How does a small helical protein hold on to a surface where greasy and aromatic side chains lie among charges and exposed backbone? It must cover the oily patches without burying a polar group that has no partner. That is the problem posed by this site on a putative group I salivary lipocalin from the tick Rhipicephalus pulchellus. All structures and effects here are computational: a prediction, not an assay, decides each outcome.

Target sequence: MFVEYKGMTGMLKITILALVLTATGKLRNAADAKAPPAPGCANETTAQNKFQLFWREHKKVWTVNSTVIFYNCEWEEANITESGLASITHFYTYNIETGRAAITHIDAYNMIKFNWTFHKSDMMLSKREDGVIKRRLVYQNKTCAVFWDEITRRDAKSKSKPFKKGRLYRLVVDDSSETEVSDECKKRYDKARGHLQSYMIYRQECKNNSTKSSQ

Starting binder, 70 residues: MEKEVRKEINKRLKENPGGLSPSVFEVMEDLEEDVKEAGKKSKKAQKKAEKALKAIEKIKKKFDKEFKDN

A model of the two together, with the target as the first chain:
């Protein structure tokens, strides 16, 4: 499990490590990183969560499209645990001072710990002090996937309205597939989002900036 | 006015990079609410608020157009 941070020692340095992080944000993932399950320890008769299967086959995915915009150049990796996974999302923020939205090269990340749900192998849940995140794997193939999130968060502005609930779909693609999305993933994303507006999160420059900092 | 509004939005976009943060459009809508509230303080404040709200709406439309998947 590895995450590399610009200007802050990455895991090959703290250092060293992929799919993980440092102290520039709310960092827990590097210290909490867990070795992948050993193949000989796996119980072949136990059904595995689909996110566990997905993240075994995909080391790094880019968000190509989303129905809601949080960040630029969003890419994700995960550390698999017995009860769930630690999802680490790296991103850049937007800079809109100049009259156009531009990519700010701020190498930031967050980590969200999920637990499997008892009832559904395609879902995982994160209960946090600041909210609840429910994630479902809507579709996957060897190169891409469609994720669904339901985020329930405390509205910081109004204590009398303690929670806001939002739902979104994301289309993600494996880093190794040159960000080309298969037609089936596109169709499944479009079907799932329905009338919701889709936004482009990935741009070609995302890969150029991200990969160059690691050499 | 638009310059000042863009500067404030940009500042707010950077405040919560790692937690359960609002989306980009929610940041702009939160600013709209703050501007409306500030505009209740005086007649001069109301006039400034109206200009700021128009600027925010213009920025939202440009952002949507730039990132909308065609």
């Amino acid at each position: 499990m590895f995450v590399e941070y610009k200007g802050m020692t990455g895991m090959l340095k703290i250092t060293i490590l992929a799919l993980v992080l440092t102290a520039t944000g709310k960092l827990r993932n590097a210290a909490d990183a867990k070795a992948p399950p050993a193949p000989g320890c796996a119980n072949e008769t136990t059904a595995q969560n689909k996110f566990q299967l997905f993240w075994r086959e995909h080391k790094k995915v880019w968000t190509v499209n989303s129905t809601v915009i949080f960040y630029n150049c969003e890419w994700e990796e995960a550390n698999i645990t017995e009860s769930g996974l630690a999802s680490i999302t790296h991103f850049y923020t937007y800079n809109i001072e100049t009259g156009r939205a531009a990519i700010t090269h701020i190498d930031a990340y967050n980590m969200i710990k999920f637990n499997w749900t008892f009832h559904k192998s395609d879902m995982m849940l994160s209960k946090r002090e600041d909210g609840v995140i429910k994630r479902r794997l809507v579709y996957q193939n060897k190169t891409c996937a469609v994720f669904w999130d339901e985020i329930t968060r405390r509205d910081a502005k109004s204590k009398s309205k303690p929670f806001k609930k939002g739902r979104l779909y994301r289309l993600v693609v494996d880093d190794s597939s040159e960000t080309e999305v298969s037609d089936e993933c596109k169709k499944r994303y479009d079907k799932a989002r329905g009338h919701l507006q889709s936004y482009m999160i990935y741009r070609q420059e995302c890969k150029n900036n991200s990969t160059k900092s690691s050499q | 006015m638009e310059k000042e509004v863009r500067k404030e939005i940009n500042k707010r976009l950077k405040e919560n990079p790692g937690g359960l943060s609002p989306s980009v459009f929610e940041v702009m809508e939160d600013l709209e609410e703050d501007v409306k509230e500030a505009g209740k303080k005086s007649k001069k404040a109301q006039k400034k608020a109206e200009k700021a709200l128009k600027a925010i709406e213009k920025i939202k439309k440009k952002f949507d157009k730039e990132f909308k998947d065609n």

Edits always belong to the binder, and the residues they touch belong to the target. Each variant is compared with the parent, the best design so far.

Problem. Binder Asp30 rests against target Lys157. Phe67, in the third helix, packs against Tyr94, Ala101, Tyr199 and Arg203, and pairs its backbone with Met200. Is Asp30Asn + Phe67Gln predicted to be deleterious to binding?

Solution. Yes, severely. No reliable pose emerges. Losing an aromatic anchor is a plausible cause, though the lost charge may contribute.

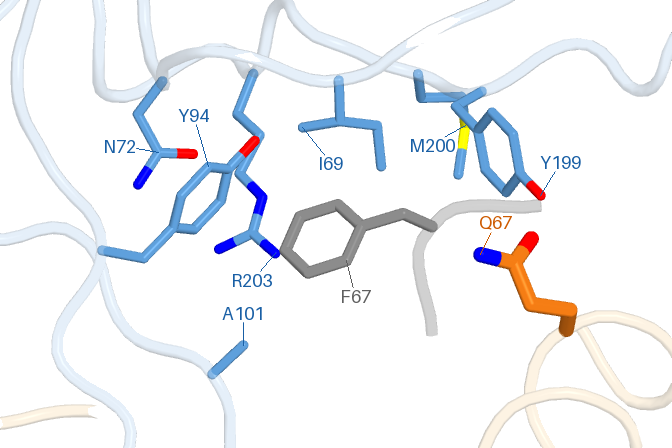
Phe67Gln on the parent's pose near target Tyr94, Tyr199 and Arg203, with the old side chain gray, the new one orange and target residues blue. Each close-up shows one of several predicted models, with close polar atoms joined by dashes; the text follows the consensus of the predictions, so the two can differ.

Problem. Binder Val24, in the second helix, pairs its backbone with target Ile69 and touches Ile69 and Tyr94; Phe67 also touches Tyr94. Is Val24Met + Phe67Thr likely to gain or lose affinity?

Solution. Likely to lose a great deal. The binder cannot be placed with confidence, perhaps because both edits disturb the same hydrophobic patch.

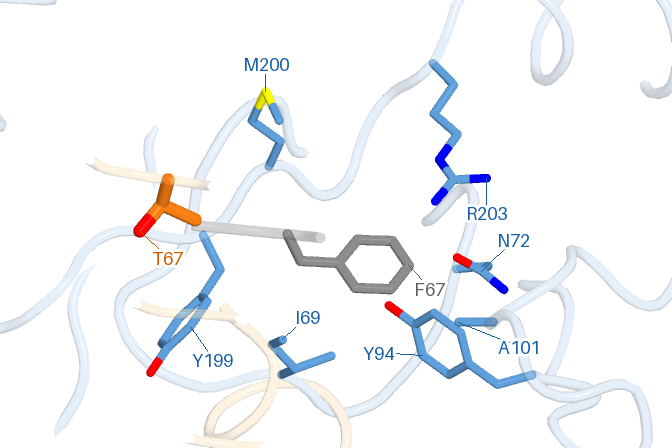
Phe67Thr on the parent's pose near target Ile69, Tyr94 and Tyr199.

Problem. Binder Asn10, in the first helix, touches target Asn95 and Glu97 and hydrogen-bonds to the Ile96 backbone. Asp30 meets Lys157. True or false: Asn10Gln + Asp30Arg would favor binding in the model.

Solution. False; it would strongly disfavor predicted binding. The pose becomes uncertain. Arginine may repel Lys157, and the longer amide may fit less well.

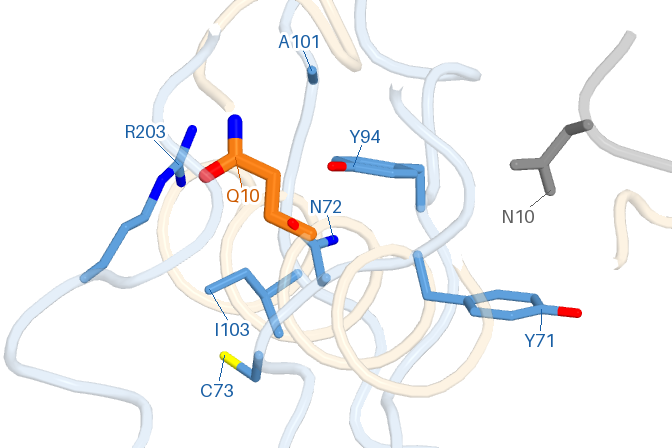
Asn10Gln on the parent's pose, with target Tyr71, Asn72 and Tyr94.

Problem. Gly19, in the binder's first loop, grazes target Tyr71 and Asn110. Glu26 forms a salt bridge with Arg153, and Glu33 brushes Lys157. How would Gly19Tyr + Glu26Tyr + Glu33Asn change predicted engagement?

Solution. It weakens engagement sharply, leaving no dependable pose. Removing acids from a basic patch could explain this, but the edits cannot be separated.

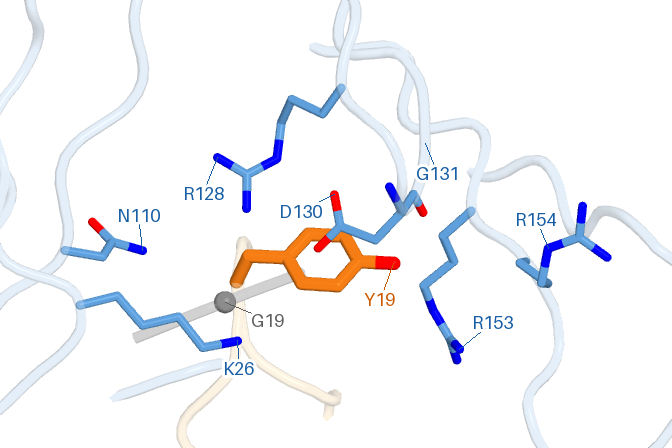
Gly19Tyr on the parent's pose near target Asn110, Arg128 and Asp130.

Problem. In the same binder loop, Ser21 hydrogen-bonds to target Tyr71, and Pro22 lightly touches Phe70 and Arg153. Is Ser21Gly + Pro22Met predicted to be deleterious?

Solution. No; it is predicted to be advantageous, and becomes the parent. Both new residues only skim Phe70 and Arg153, while binder Pro17 gains contact with target Met1. These contacts explain little; a more flexible loop may settle more comfortably.

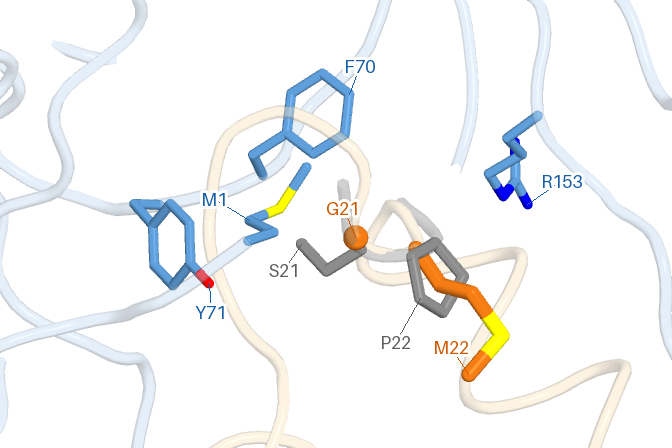
Ser21Gly + Pro22Met near target Phe70, Tyr71 and Arg153.

Problem. Binder Arg6 hydrogen-bonds to the target Ile96 backbone and touches Glu97 and Gly99. Ser23 lies against Phe70, and Glu33 near Lys157. Assess the likely affinity of Arg6Ile + Ser23Asp + Glu33Lys.

Solution. Likely to fall steeply. No convincing complex is found. Isoleucine cannot make arginine's hydrogen bond, aspartate brings charge to an aromatic ring, and lysine faces another lysine; any of these could matter.

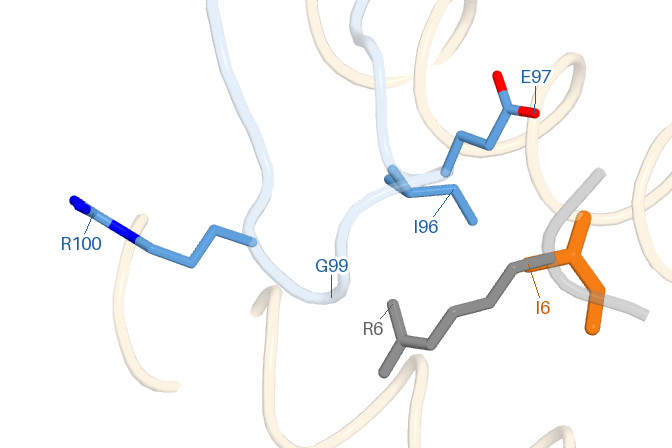
Arg6Ile on the parent's pose near target Ile96, Glu97 and Gly99.

Problem. Binder Lys14 just reaches target Thr93, and Asp64 hydrogen-bonds to Tyr199. True or false: Lys14Leu + Asp64Glu would favor predicted binding.

Solution. False; predicted binding is essentially unaffected, so the parent stays. Leu14 packs against Thr93 and Ile106, and Glu64 keeps the hydrogen bond while leaning on Tyr199. Losses elsewhere, including binder Gly18's backbone bond to target Tyr71, may offset these gains.

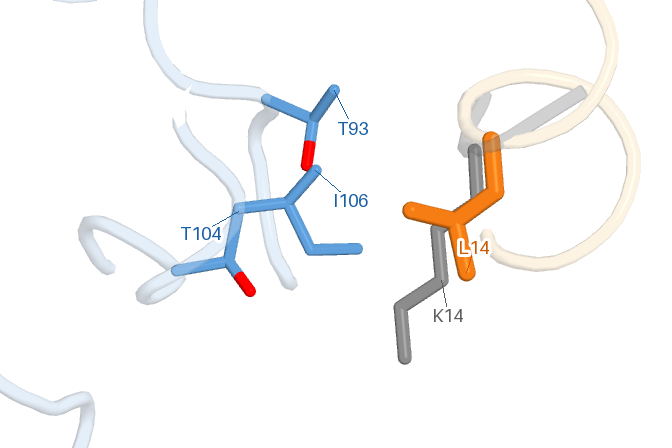
Lys14Leu near target Thr93, Thr104 and Ile106.

Problem. Binder Leu20 nestles among target Met1, Arg128, Asp130, Gly131 and Ile133. Glu26 forms salt bridges with Arg153 and Lys164, and Lys62 grazes Gly99. How would Leu20His + Glu26Met + Lys62His change modelled engagement?

Solution. It weakens engagement greatly. The pose shifts, and His20 moves to Phe70, Glu74, Thr89 and Arg170. Met26 touches Ile151 and Arg153, while His62 bonds to the Gly99 backbone. The new contacts apparently cannot replace leucine's packing and the salt bridges.

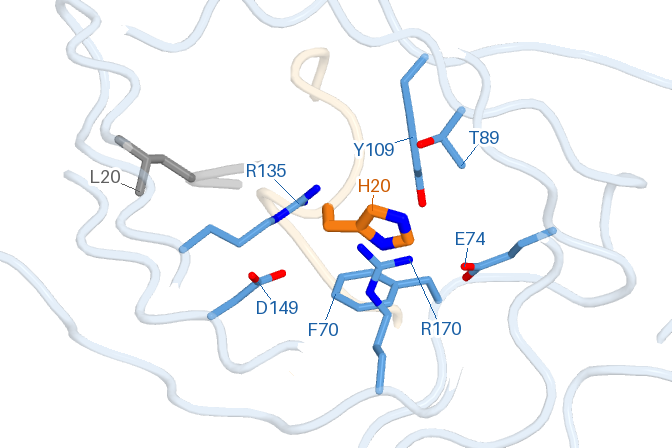
Leu20His near target Phe70, Glu74, Thr89 and Arg170, with the old binder laid onto the new pose.

Problem. Binder Asp30 now has a salt bridge and a backbone hydrogen bond with target Lys157. Glu66 touches Ala101 and bonds to its backbone. Is Asp30Glu + Glu66Asp predicted to be deleterious?

Solution. No, it is neutral in the prediction, and the parent stays. Glu30 merely rests against Lys157, and Asp66 leaves Ala101 to brush Met200. Binder Asn10 gains a bond to target Asn95, which may compensate.

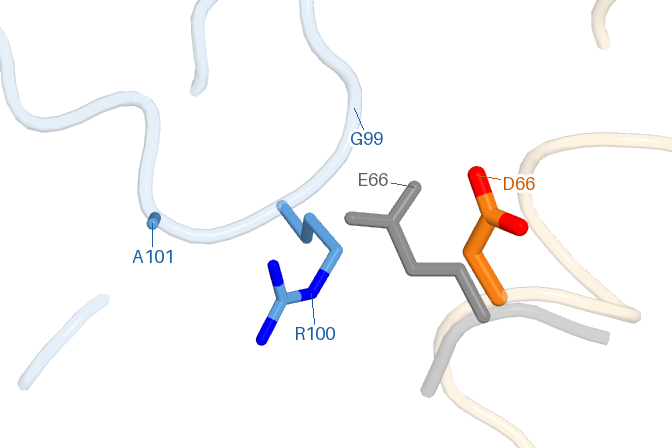
Glu66Asp near target Gly99, Arg100 and Ala101.

Problem. Binder Gly19 skims target Phe70, Asn110, Ile112 and Ile151. Glu33 has only slight contact with Lys157, as does Ile59 with Ile96. Is Gly19Tyr + Glu33Trp + Ile59Trp likely to gain or lose affinity?

Solution. Likely neither; affinity probably holds, and the edits are dropped. In a shifted pose, Tyr19 packs against Phe70, Tyr71 and Ile151 and bonds to Glu74 and Arg170. Trp33 meets Lys159 and Ser160, and Trp59 meets Ile96. Binder Arg6 loses its bond to Ile96, so the added bulk seems to trade one contact for another.

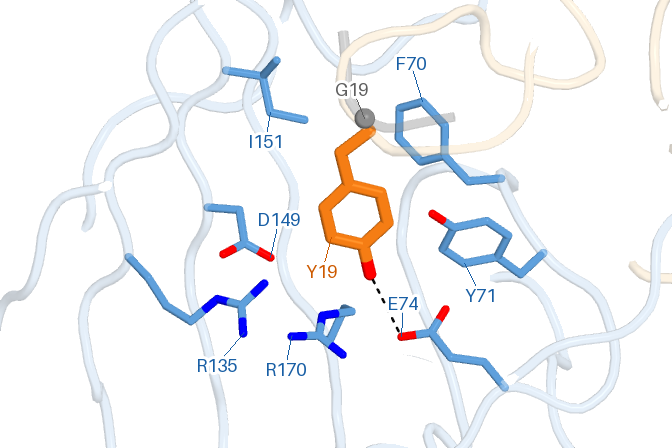
Gly19Tyr near target Phe70, Tyr71, Glu74 and Arg170.

Problem. Binder Lys14 grazes target Thr93, and Ser23 sits against Phe70. True or false: Lys14Asn + Ser23Val would favor predicted binding.

Solution. False; it would heavily disfavor predicted binding. No trustworthy pose remains. Since leucine was tolerated at 14, lysine itself seems dispensable. Valine may crowd position 23, or asparagine may destabilize the first helix.

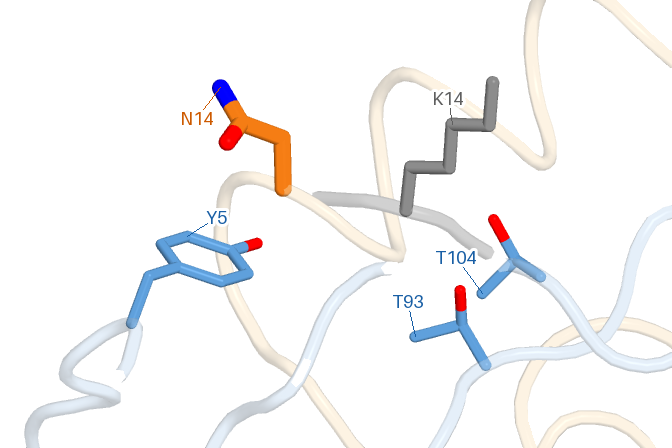
Lys14Asn on the parent's pose near target Tyr5, Thr93 and Thr104.

Problem. Binder Pro17 touches target Met1 and makes a backbone bond to Tyr71. Gly21 lies close to Phe70 and Arg153. How would Pro17Asp + Gly21Val change predicted engagement?

Solution. It weakens engagement drastically, and the binder has no clear placement. Valine may forbid a loop shape that glycine allows, though aspartate could also be responsible.

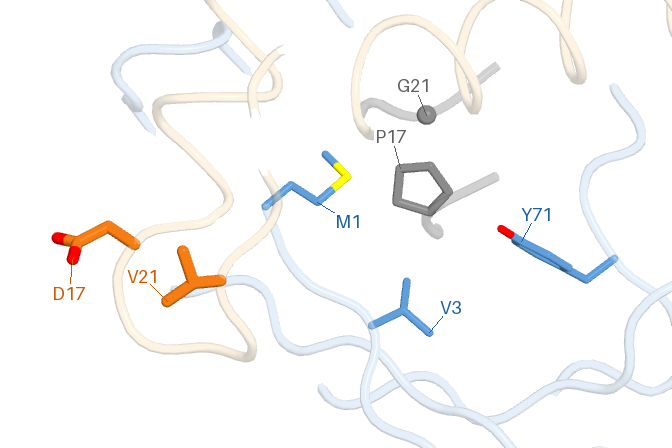
Pro17Asp + Gly21Val on the parent's pose near target Met1, Val3 and Tyr71.

Problem. Binder Met22 brushes target Phe70 and Arg153, while Glu66 bonds to the Ala101 backbone. Is Met22Gln + Glu66Ile predicted to be deleterious?

Solution. Yes, very much so. The model cannot settle on a pose. The contacts offer little explanation, because Met22 touches so lightly and the Asp66 variant gave up the Ala101 bond without net cost.

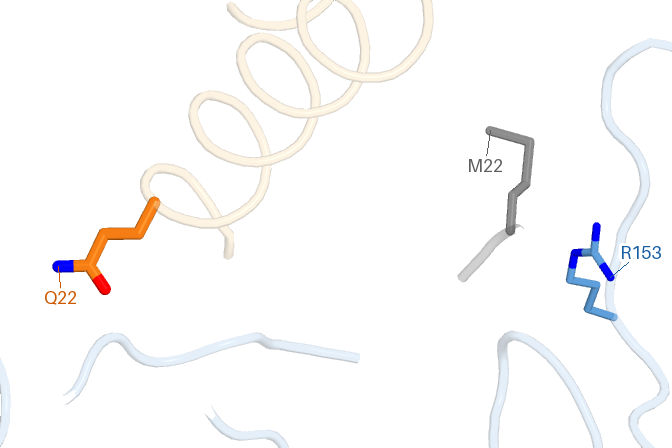
Met22Gln on the parent's pose beside target Arg153.

Problem. Binder Arg6 and Asn10 both hydrogen-bond to the target Ile96 backbone, and Asp64 bonds to Tyr199. Assess whether Arg6Lys + Asn10Gln + Asp64Glu is likely to gain or lose affinity.

Solution. Likely to lose affinity. Lys6 touches Ile96 and Glu97 but makes no hydrogen bond. Gln10 bonds to the Tyr94 and Ile96 backbones, and Glu64 still bonds to Tyr199. Glu64 appeared earlier in a neutral variant, so suspicion falls on the first helix.

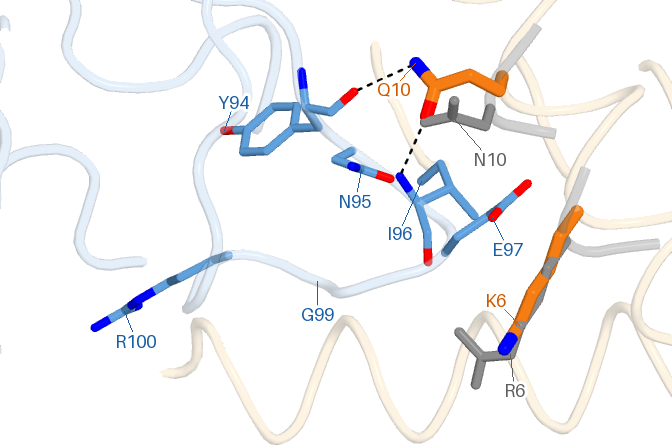
Arg6Lys + Asn10Gln near target Tyr94, Asn95, Ile96 and Glu97.

Problem. Binder Pro17 contacts target Met1 and Tyr71, and Met28, in the second helix, just reaches Ile96. True or false: Pro17Lys + Met28Phe would favor predicted binding.

Solution. True, and this variant becomes the parent. The pose shifts: Lys17 packs against Phe91, and binder Leu20 gains a backbone bond to Asp130 and contact with Arg153. Phe28 has no lasting target contact. Lysine's hydrocarbon stem suits an aromatic ring, but phenylalanine might help by packing within the binder.

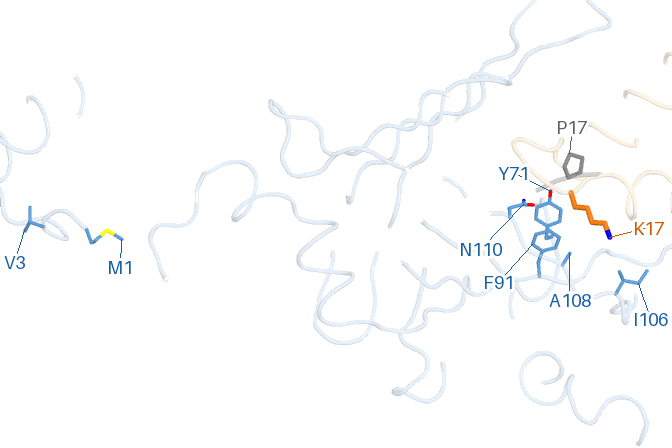
Pro17Lys near target Tyr71, Phe91, Ile106 and Ala108.

Problem. Binder Phe25 lies against target Tyr199, while Glu32 and Lys65 have no persistent target partners. How would Phe25Asn + Glu32Lys + Lys65Glu change modelled engagement?

Solution. It strengthens engagement, giving a new parent. None of the new residues holds a target contact, so the effect is probably indirect. Binder Asn16 now packs against Tyr71, Lys17 reaches Ala108, and Gly21's backbone bonds to Arg153. Asp30 loses its salt bridge and Asp64 its hydrogen bond.

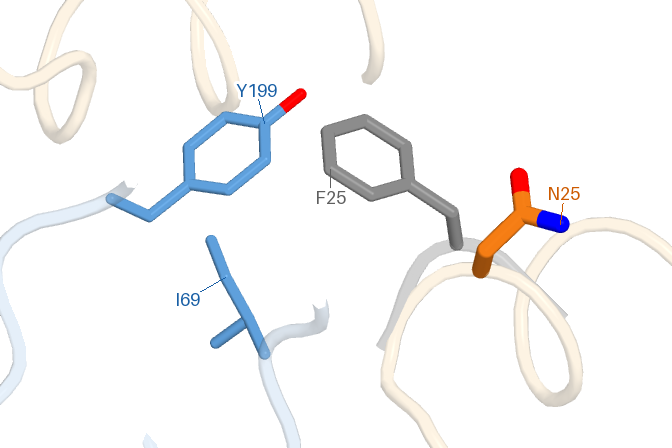
Phe25Asn near target Ile69 and Tyr199.

Problem. Binder Asn16 packs against target Tyr71 and makes a backbone bond to it. Gly19 grazes Asn110, Ile112, Arg128 and Asp130. Is Asn16Leu + Gly19Asp predicted to be deleterious?

Solution. Yes, markedly. Leu16 only brushes Phe70, and Asp19 only Asn110. The binder loop also loses backbone bonds to Asp130 and Arg153, which suggests that its shape is disturbed. Since tyrosine was once tolerated at 19, size alone is an unlikely cause.

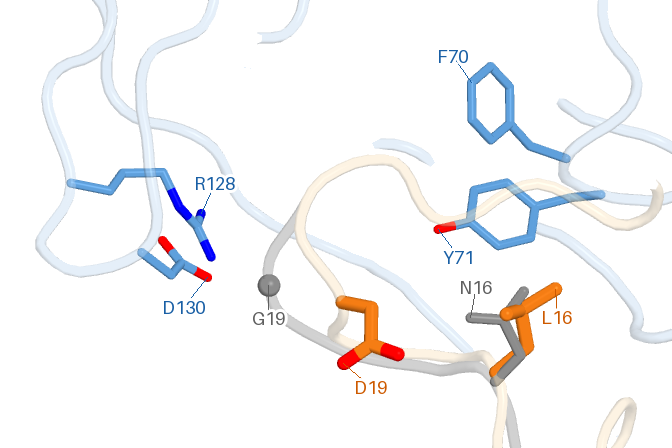
Asn16Leu + Gly19Asp near target Phe70, Tyr71, Arg128 and Asp130.

Problem. Binder Gly21 makes a backbone bond to target Arg153. Val24 packs against Ile69 and Tyr94, and Phe67 against Tyr94 and Arg203. Is Gly21Val + Val24Glu + Phe67Gln likely to gain or lose affinity?

Solution. Likely to lose much of it. All three keep their backbone bonds; Val21 adds contact with Phe70 and Tyr71, and Gln67 bonds to Arg203. However, neither Glu24 nor Gln67 packs against Tyr94, and binder Asn16 releases Tyr71. Polar side chains probably cover this hydrophobic patch poorly.

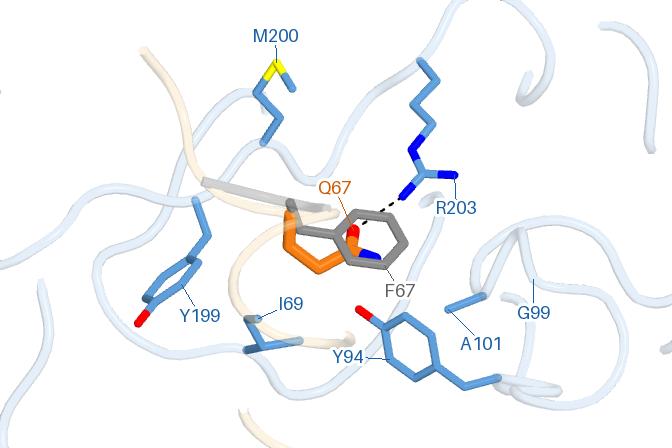
Phe67Gln near target Ile69, Tyr94, Met200 and Arg203.

The best design carries Pro17Lys + Ser21Gly + Pro22Met + Phe25Asn + Met28Phe + Glu32Lys + Lys65Glu. Its predicted binding is far better than that of the start, and its interface is modelled with confidence.

Final binder: MEKEVRKEINKRLKENKGGLGMSVNEVFEDLKEDVKEAGKKSKKAQKKAEKALKAIEKIKKKFDEEFKDN

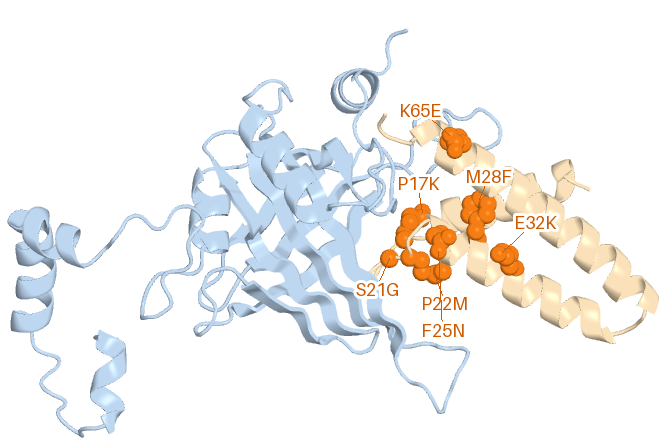
The whole final complex, with the target pale blue, the binder pale orange and side chains that differ from the start as orange spheres.

What does this target want? Because edits came in groups, the roles of single positions remain inferences. The predictions favor hydrophobic cover for target Ile69, Tyr94 and Ile96, supplied by binder Ile9, Val24, Phe63 and Phe67. They favor Arg6 and Asn10 as hydrogen-bond partners for the Ile96 backbone, and acids at 26, 30 and 34 facing Arg153 and Lys157. Backbone pairing by binder Val24, Phe67 and Asp69 fastens the design to target Ile69, Met200 and Ser198.

In the binder's first loop, they favor Asn16 against target Tyr71, Lys17 against Phe91, Leu20 beside Ile133, glycine at 21 and a small serine at 23. They weigh against polar replacements for Leu20 or Phe67, loss of the acid at 26, positive charge facing Lys157, and valine at 21 or 23. Extra bulk at the edges brings no predicted gain, whereas the favored variants appear to improve how the loop sits on the target.